Researcher: The target is guanylate kinase: MKLITIIGPSGAGKDTVALMLSAILGYEVLCSYTTRPMREGEVDGKEHHFVKECNVPKSEMLAYTRYGNYEYWTEKKQVDGAAIYVIDEKGLMELMERCPKAKIITVYVSAKPETLKKRGISEERTDRDQYRVQIDFNSYDYVIPNNRSIFHLWDFVAFVAKKIREQELGIPNHAVK

The starting minibinder is: MSKKEKLMEAFLKMFEIFQSVYRLIMKIARKSGDPKVKKEAKRLYRRLRKGFLKRLEEFEKKLDELF

Backbone model:
């Protein structure tokens, strides 16, 4: 299986990048399962797959997390060949351990603190982000800055999608030598 | 955010709708049990998505001319 993982701080635009990549590459964005009750206005299969309990062995999961009294997970069978997965750094490390045969492409979406503030991300969420597990920034396959307009973001995403498509087709990188 | 950027953002949200359409088409195709129906459903979706991407690129260029 092939997974395009989208990582980055809260409010960086990970969901937007996921939708853009999904449109260009034709891969679905994974929809996680949760034991959290569905809220008013939510739709089953859109925000999450809402279930009463987790009956899936961890060997069949891509990733698992617990937040408060509620469980969140994704399943290997949700992937039909390839998928896009918005995930945090801890989840990415777990995914690599659980699925060593999977082809994992890592895409980090960055934004400056001032940009996040303009987007209405609270200082509380920004402070919490500083306690996230850190992965060496140079180890991500792609980094997409999201500090300007949506057109600039689209141009970056389109370039990344092109590179991913070229690797799928075995097209050599001219700059290798 | 400019009117041009708001229109582009709204247009990009159509991709979420296309994913929902794909999930529905594939649910129906799997229920049929016929792998030929499943294969044709995937082909139809791929054509629709490709056409949408072409229109999106054309729309983006026209927005630059208008705004």
């Amino acid at each position: 299986m092939k997974l395009i993982t989208i990582i980055g701080p809260s409010g960086a635009g990970k969901d937007t990048v996921a939708l853009m990549l999904s449109a260009i590459l034709g891969y679905e964005v994974l929809c996680s399962y949760t034991t959290r009750p569905m809220r008013e206005g939510e739709v089953d299969g859109k925000e999450h797959h809402f279930v009463k309990e987790c009956n899936v062995p961890k060997s069949e999961m891509l990733a698992y997390t617990r937040y408060g009294n509620y469980e969140y997970w994704t399943e290997k069978k949700q992937v039909d060949g390839a998928a896009i997965y918005v995930i945090d750094e801890k989840g990415l490390m777990e995914l690599m351990e659980r699925c060593p045969k999977a082809k994992i492409i890592t895409v980090y979406v960055s934004a400056k603190p001032e940009t996040l503030k303009k987007r209405g991300i609270s200082e509380e969420r920004t402070d919490r982000d500083q306690y996230r597990v850190q992965i060496d920034f140079n180890s991500y396959d792609y980094v997409i800055p999201n500090n300007r307009s949506i057109f600039h973001l689209w141009d970056f995403v389109a370039f990344v999608a092109k590179k991913i498509r070229e690797q799928e087709l075995g097209i050599p990188n001219h700059a290798v030598k | 955010m400019s009117k041009k950027e708001k229109l582009m953002e709204a247009f990009l949200k159509m991709f979420e709708i296309f994913q929902s359409v794909y999930r529905l088409i594939m649910k129906i195709a799997r229920k049929s049990g016929d792998p030929k129906v499943k294969k044709e459903a995937k082909r139809l979706y791929r054509r629709l998505r490709k056409g949408f991407l072409k229109r999106l690129e054309e729309f983006e260029k026209k927005l630059d001319e208008l705004f």

Modeller: All structures and outcomes discussed here are computed predictions, plausible but not confirmed by measurement.

Researcher: The first step is E16D, in the binder's first helix. What happens?

Modeller: The starting design has no reliable placement on the target, so E16 has no contacts to assign. The variant is a poorer predicted binder and is dropped. Its placement is also uncertain, leaving the cost of the shorter acid unexplained.

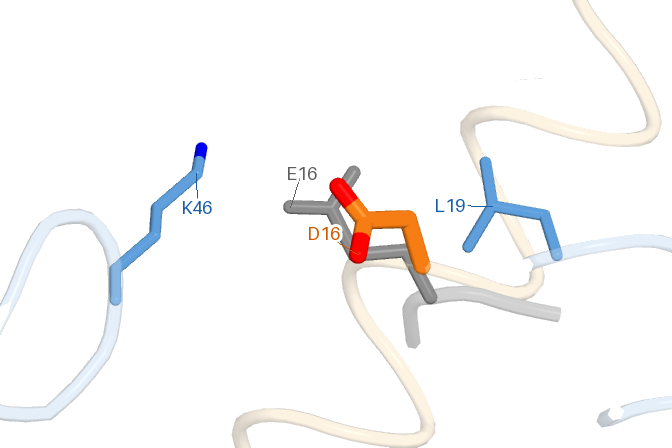
E16D with target L19 and K46, showing the old side chain in gray, the new one in orange and target residues in blue. Dashes in these pictures mark polar contacts in a single prediction; the text counts only contacts that most of the models share.

Researcher: What about L53E, in the second helix?

Modeller: The partners of L53 are likewise unknown. The modelled interaction gets weaker, so the starting design remains the reference. There is still no settled pose, though exchanging leucine for a charge may remove useful hydrophobic surface.

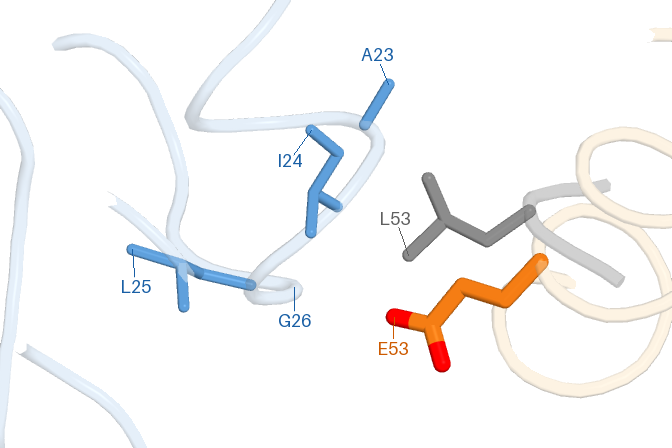
L53E with target A23, I24, L25 and G26, the old binder overlaid on the new pose.

Researcher: And Y22H, back in the first helix?

Modeller: Y22 has no dependable contacts either. This mutation is expected to enhance affinity greatly, and the variant becomes the reference. The binder now takes a defined position, with H22 against target Y27 and E28. The smaller polar ring may fit this loop more easily than tyrosine does.

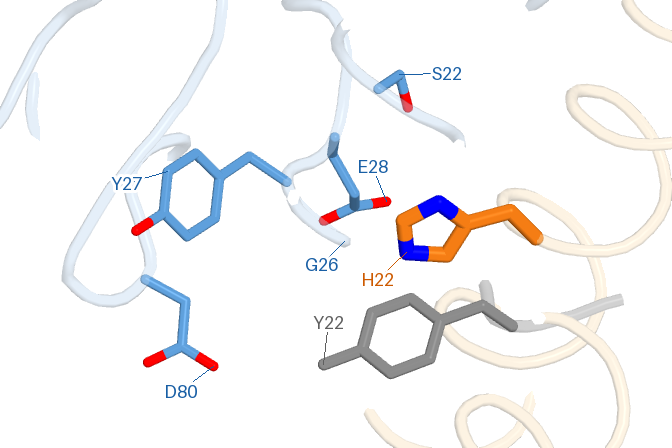
Y22H with target S22, G26, Y27, E28 and D80.

Researcher: How do F15R and R30K fare together?

Modeller: In the first helix, F15 rests against target L19, M20, A23 and W154, while R30 forms a salt bridge with target E28. The pair is predicted to destabilize the complex severely and is discarded. The defined pose disappears. I suspect the charge placed in a hydrophobic patch, but neither mutation is tested alone.

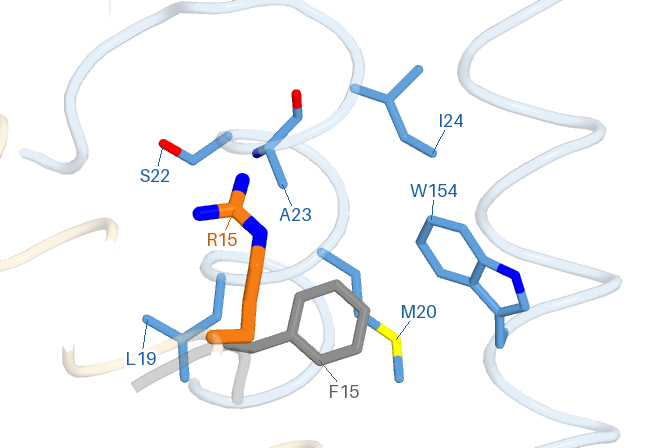
F15R overlaid on the earlier pose, with target L19, M20, A23 and W154.

Researcher: What if L12K is paired with R30F?

Modeller: L12, also in the first helix, touches target T16 and I150, and binder R30 pairs with target E28. The result is a far poorer predicted binder, so both original residues stay. It cannot be placed reliably. Lysine puts a charge beside a nonpolar partner and phenylalanine cannot form the salt bridge, so either could be responsible.

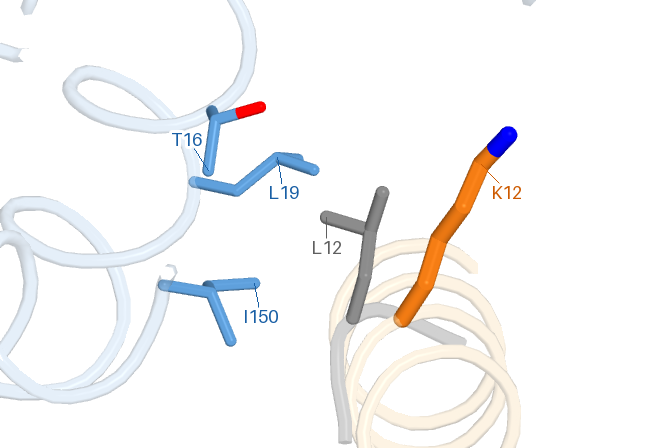
L12K overlaid on the earlier pose, with target T16, L19 and I150.

Researcher: Next come F15V and F52I, one in each helix.

Modeller: Binder F15 covers the patch around target M20, and binder F52 meets its edge at A23. The modelled interaction gets much weaker, and the reference stands. Again no clear pose emerges. These smaller, beta-branched residues may cover the surface less well, and they are generally less suited to helices than leucine.

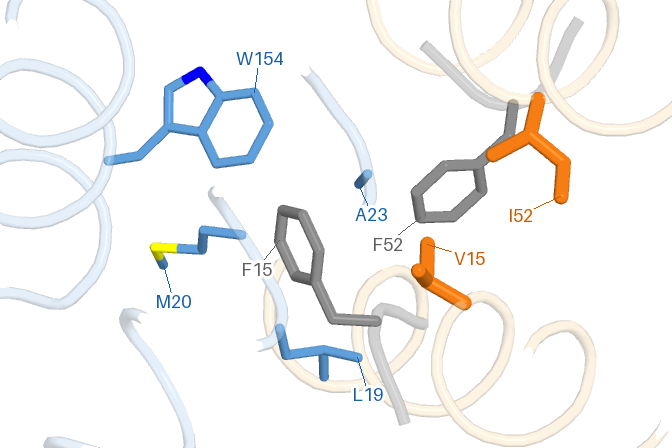
F15V and F52I with target L19, M20, A23 and W154.

Researcher: What do M8E and D64R do?

Modeller: M8, in the first helix, touches target S149, I150 and F151, while D64, in the second, has no lasting partner. Together the mutations are predicted to stabilize the complex, and both are kept. E8 still meets target I150 and F151. R64 forms a hydrogen bond to the target's F151 backbone and a salt bridge with its D155, and binder E60 now reaches F151 too. Reversing the charge near an acid plausibly helps, though its share is not isolated.

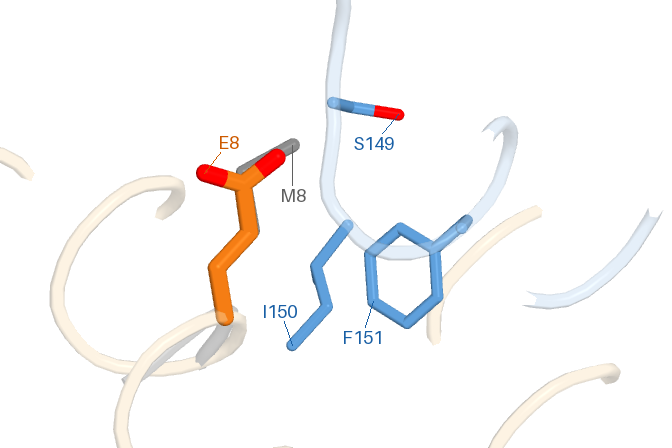
M8E with target S149, I150 and F151.

Researcher: And Y45H with F52M, both in the second helix?

Modeller: Y45 lies against target G26, and F52 against target A23. The pair is expected to reduce affinity sharply and is set aside. H45 makes no consistent contact, and M52 only grazes A23. Large rings may be needed to reach such small target residues.

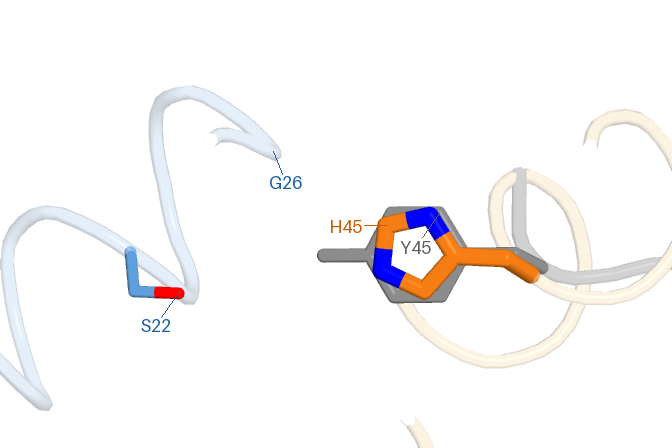
Y45H with target S22 and G26.

Researcher: How does F15L do alone?

Modeller: F15 contacts target L19, M20, A23 and W154. Predicted affinity is essentially unchanged, so the reference keeps phenylalanine. L15 retains only L19 and M20, and binder F52 loses target A23. Leucine apparently supplies enough hydrophobic contact without an aromatic ring.

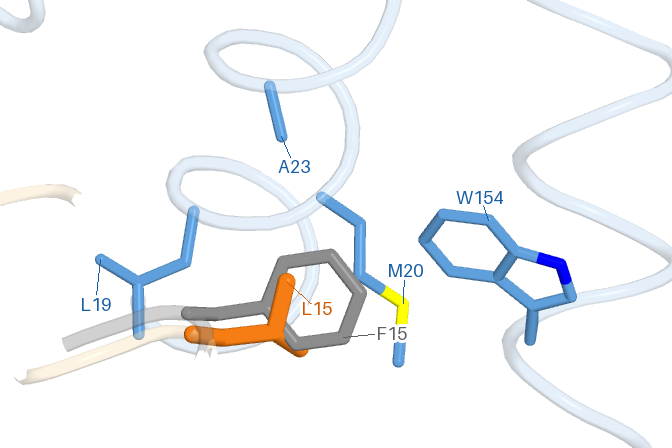
F15L with target L19, M20, A23 and W154.

Researcher: What about F18I with L53V?

Modeller: F18, in the first helix, only brushes target A23, while L53 sits on target A23 and I24. The modelled interaction stays about as strong, and neither mutation is kept. I18 remains marginal. V53 holds the same partners and adds target W154, which binder E57 also reaches. However, binder Y45, F52 and L56 lose their packing, so gains and losses may cancel.

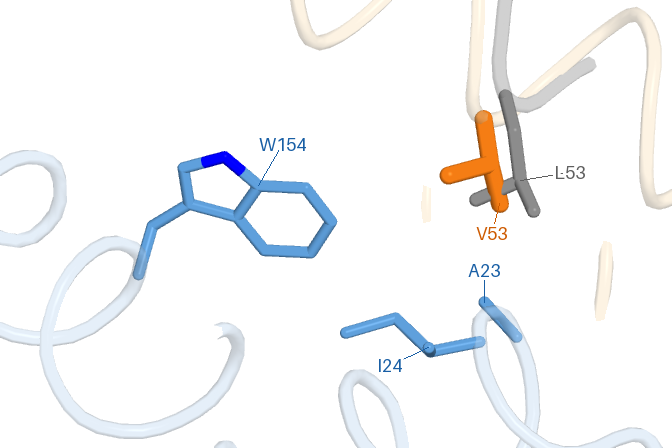
L53V with target A23, I24 and W154.

Researcher: This step combines Q19N and L63V. What follows?

Modeller: Q19, in the binder's first helix, touches the target's L19, and L63, in the second, touches target F151. The variant is a better predicted binder and becomes the reference. Both shorter side chains keep their partners, while binder R23 loses a hydrogen bond to the target's K46 backbone. These contacts do not explain the gain.

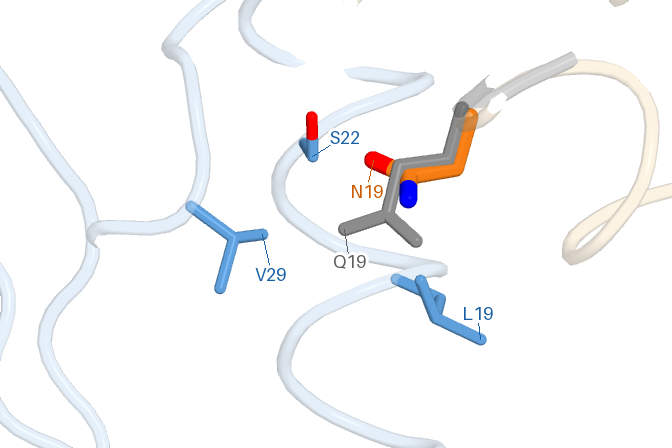
Q19N with target L19, S22 and V29.

Researcher: What happens with F15Y and Y45N?

Modeller: Binder F15 occupies the hydrophobic patch, and Y45 covers target G26. The pair is predicted to destabilize the complex substantially and is rejected. Y15 keeps phenylalanine's partners, but N45 has no stable contact. Binder L12 also loses target I150, and binder H22 and M26 lose target E28. Both variants that shrink position 45 fare badly, suggesting that tyrosine's reach matters, although each carries another mutation.

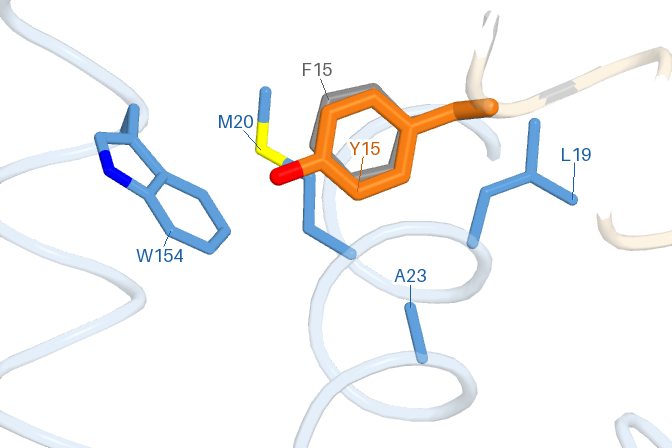
F15Y with target L19, M20, A23 and W154.

Researcher: And E8H with F11L, in the first helix?

Modeller: Both old residues contact target I150 and F151, and F11 also reaches target W154. The modelled interaction gets far weaker, so E8 and F11 stay. H8 loses F151 and L11 loses W154. Thinner coverage of these aromatic residues probably outweighs the contacts gained by binder R23 and R64.

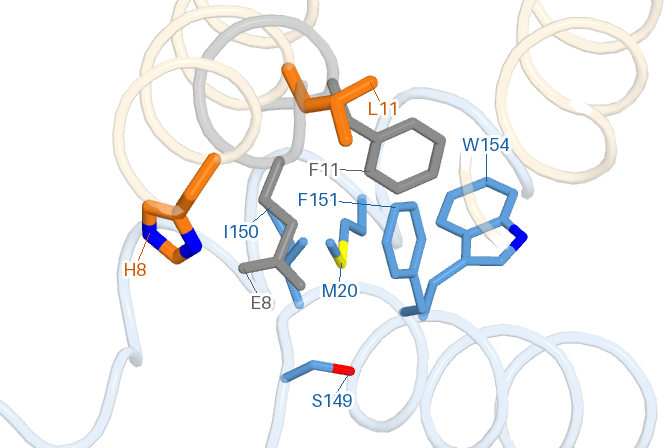
F11L and E8H with target I150, F151 and W154.

Researcher: How about E60S and R64K, in the second helix?

Modeller: E60 touches target F151 and hydrogen-bonds to target W154, but sits near the like-charged D155. R64 bonds to that aspartate and to the F151 backbone. Expected affinity hardly moves, and the reference is retained. Both new residues touch F151, and K64 preserves the salt bridge. Binder E8 gains target S149, and binder F59 gains F151. Extra packing and less repulsion may offset the lost hydrogen bonds.

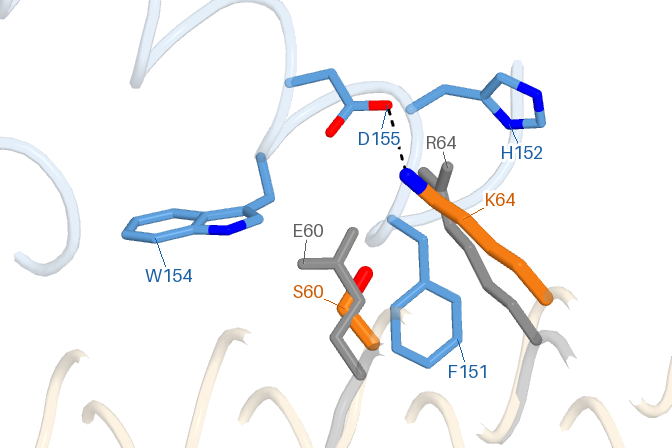
E60S and R64K with target F151, H152, W154 and D155.

Researcher: What comes of H22V with V63M?

Modeller: H22 leans on target E28, and V63 on target F151. This combination is expected to reduce affinity and is not carried forward. V22 has no regular partner, while M63 keeps F151. Binder E60 and R64 lose their links to F151, though binder F59 gains one and Y45 hydrogen-bonds to the target's G26 backbone. Valine may be too short for the loop, or methionine may disturb its neighbours.

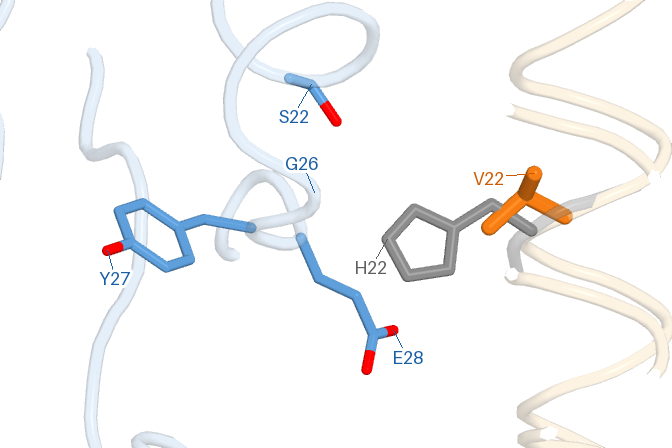
H22V with target S22, G26, Y27 and E28.

Researcher: And K4F together with F15L?

Modeller: K4, near the start of the first helix, has no persistent contact, while F15 meets target L19, M20, A23 and W154. The modelled interaction gets stronger, and both mutations are kept. F4 lies against target S149 and F151, and L15 holds L19 and M20. Binder E8 gains target S149 and a hydrogen bond to the I150 backbone, and binder R23 regains its bond to target K46. Binder F18 loses A23, and E60 loses its bond to W154. Since F15L alone is neutral in an earlier reference, the added ring at position 4 is the likelier source of the gain.

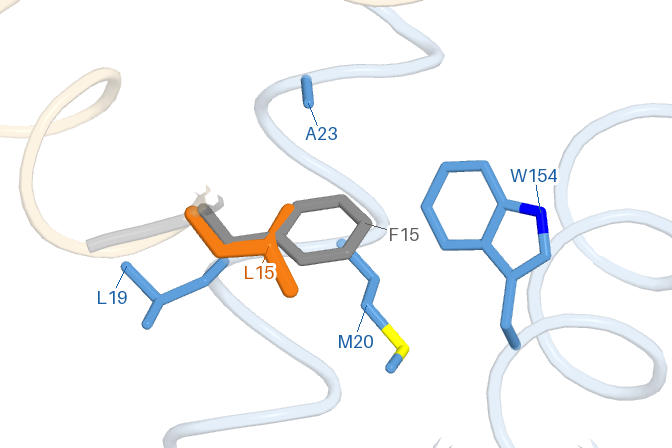
F15L with target L19, M20, A23 and W154.

Researcher: Which design is best overall?

Modeller: The one carrying K4F, M8E, F15L, Q19N, Y22H, L63V and D64R, a far better predicted binder than the start, with a confidently modelled interface: MSKFEKLEEAFLKMLEIFNSVHRLIMKIARKSGDPKVKKEAKRLYRRLRKGFLKRLEEFEKKVRELF

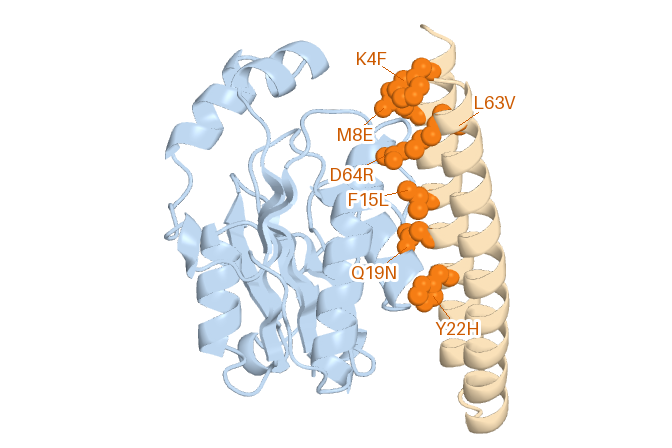
The final complex, with the target in pale blue, the binder in pale orange and side chains that differ from the start as orange spheres.

Researcher: What does this target want from a binder?

Modeller: The predictions favor broad, mostly hydrophobic coverage of target I150, F151 and W154, supplied by binder F4, F11, L12, L56, F59 and V63, with E8 adding a backbone hydrogen bond. The target helix bearing L19, M20, A23 and I24 takes nonpolar side chains at binder positions 15, 52 and 53, and either leucine or phenylalanine serves at 15.

At the target loop from G26 to E28, the predictions favor histidine at binder position 22, the clearest single gain, and tyrosine at 45. Positive side chains complement the target's acids: binder R30 pairs with E28, binder K38 and K42 with D80, and arginine or lysine at 64 with D155.

The cautions come mostly from paired mutations, so they are less certain. In the binder, the predictions argue against charges at 12, 15 and 53, against replacing H22 or R30, and against shrinking the rings at 11, 45 and 52.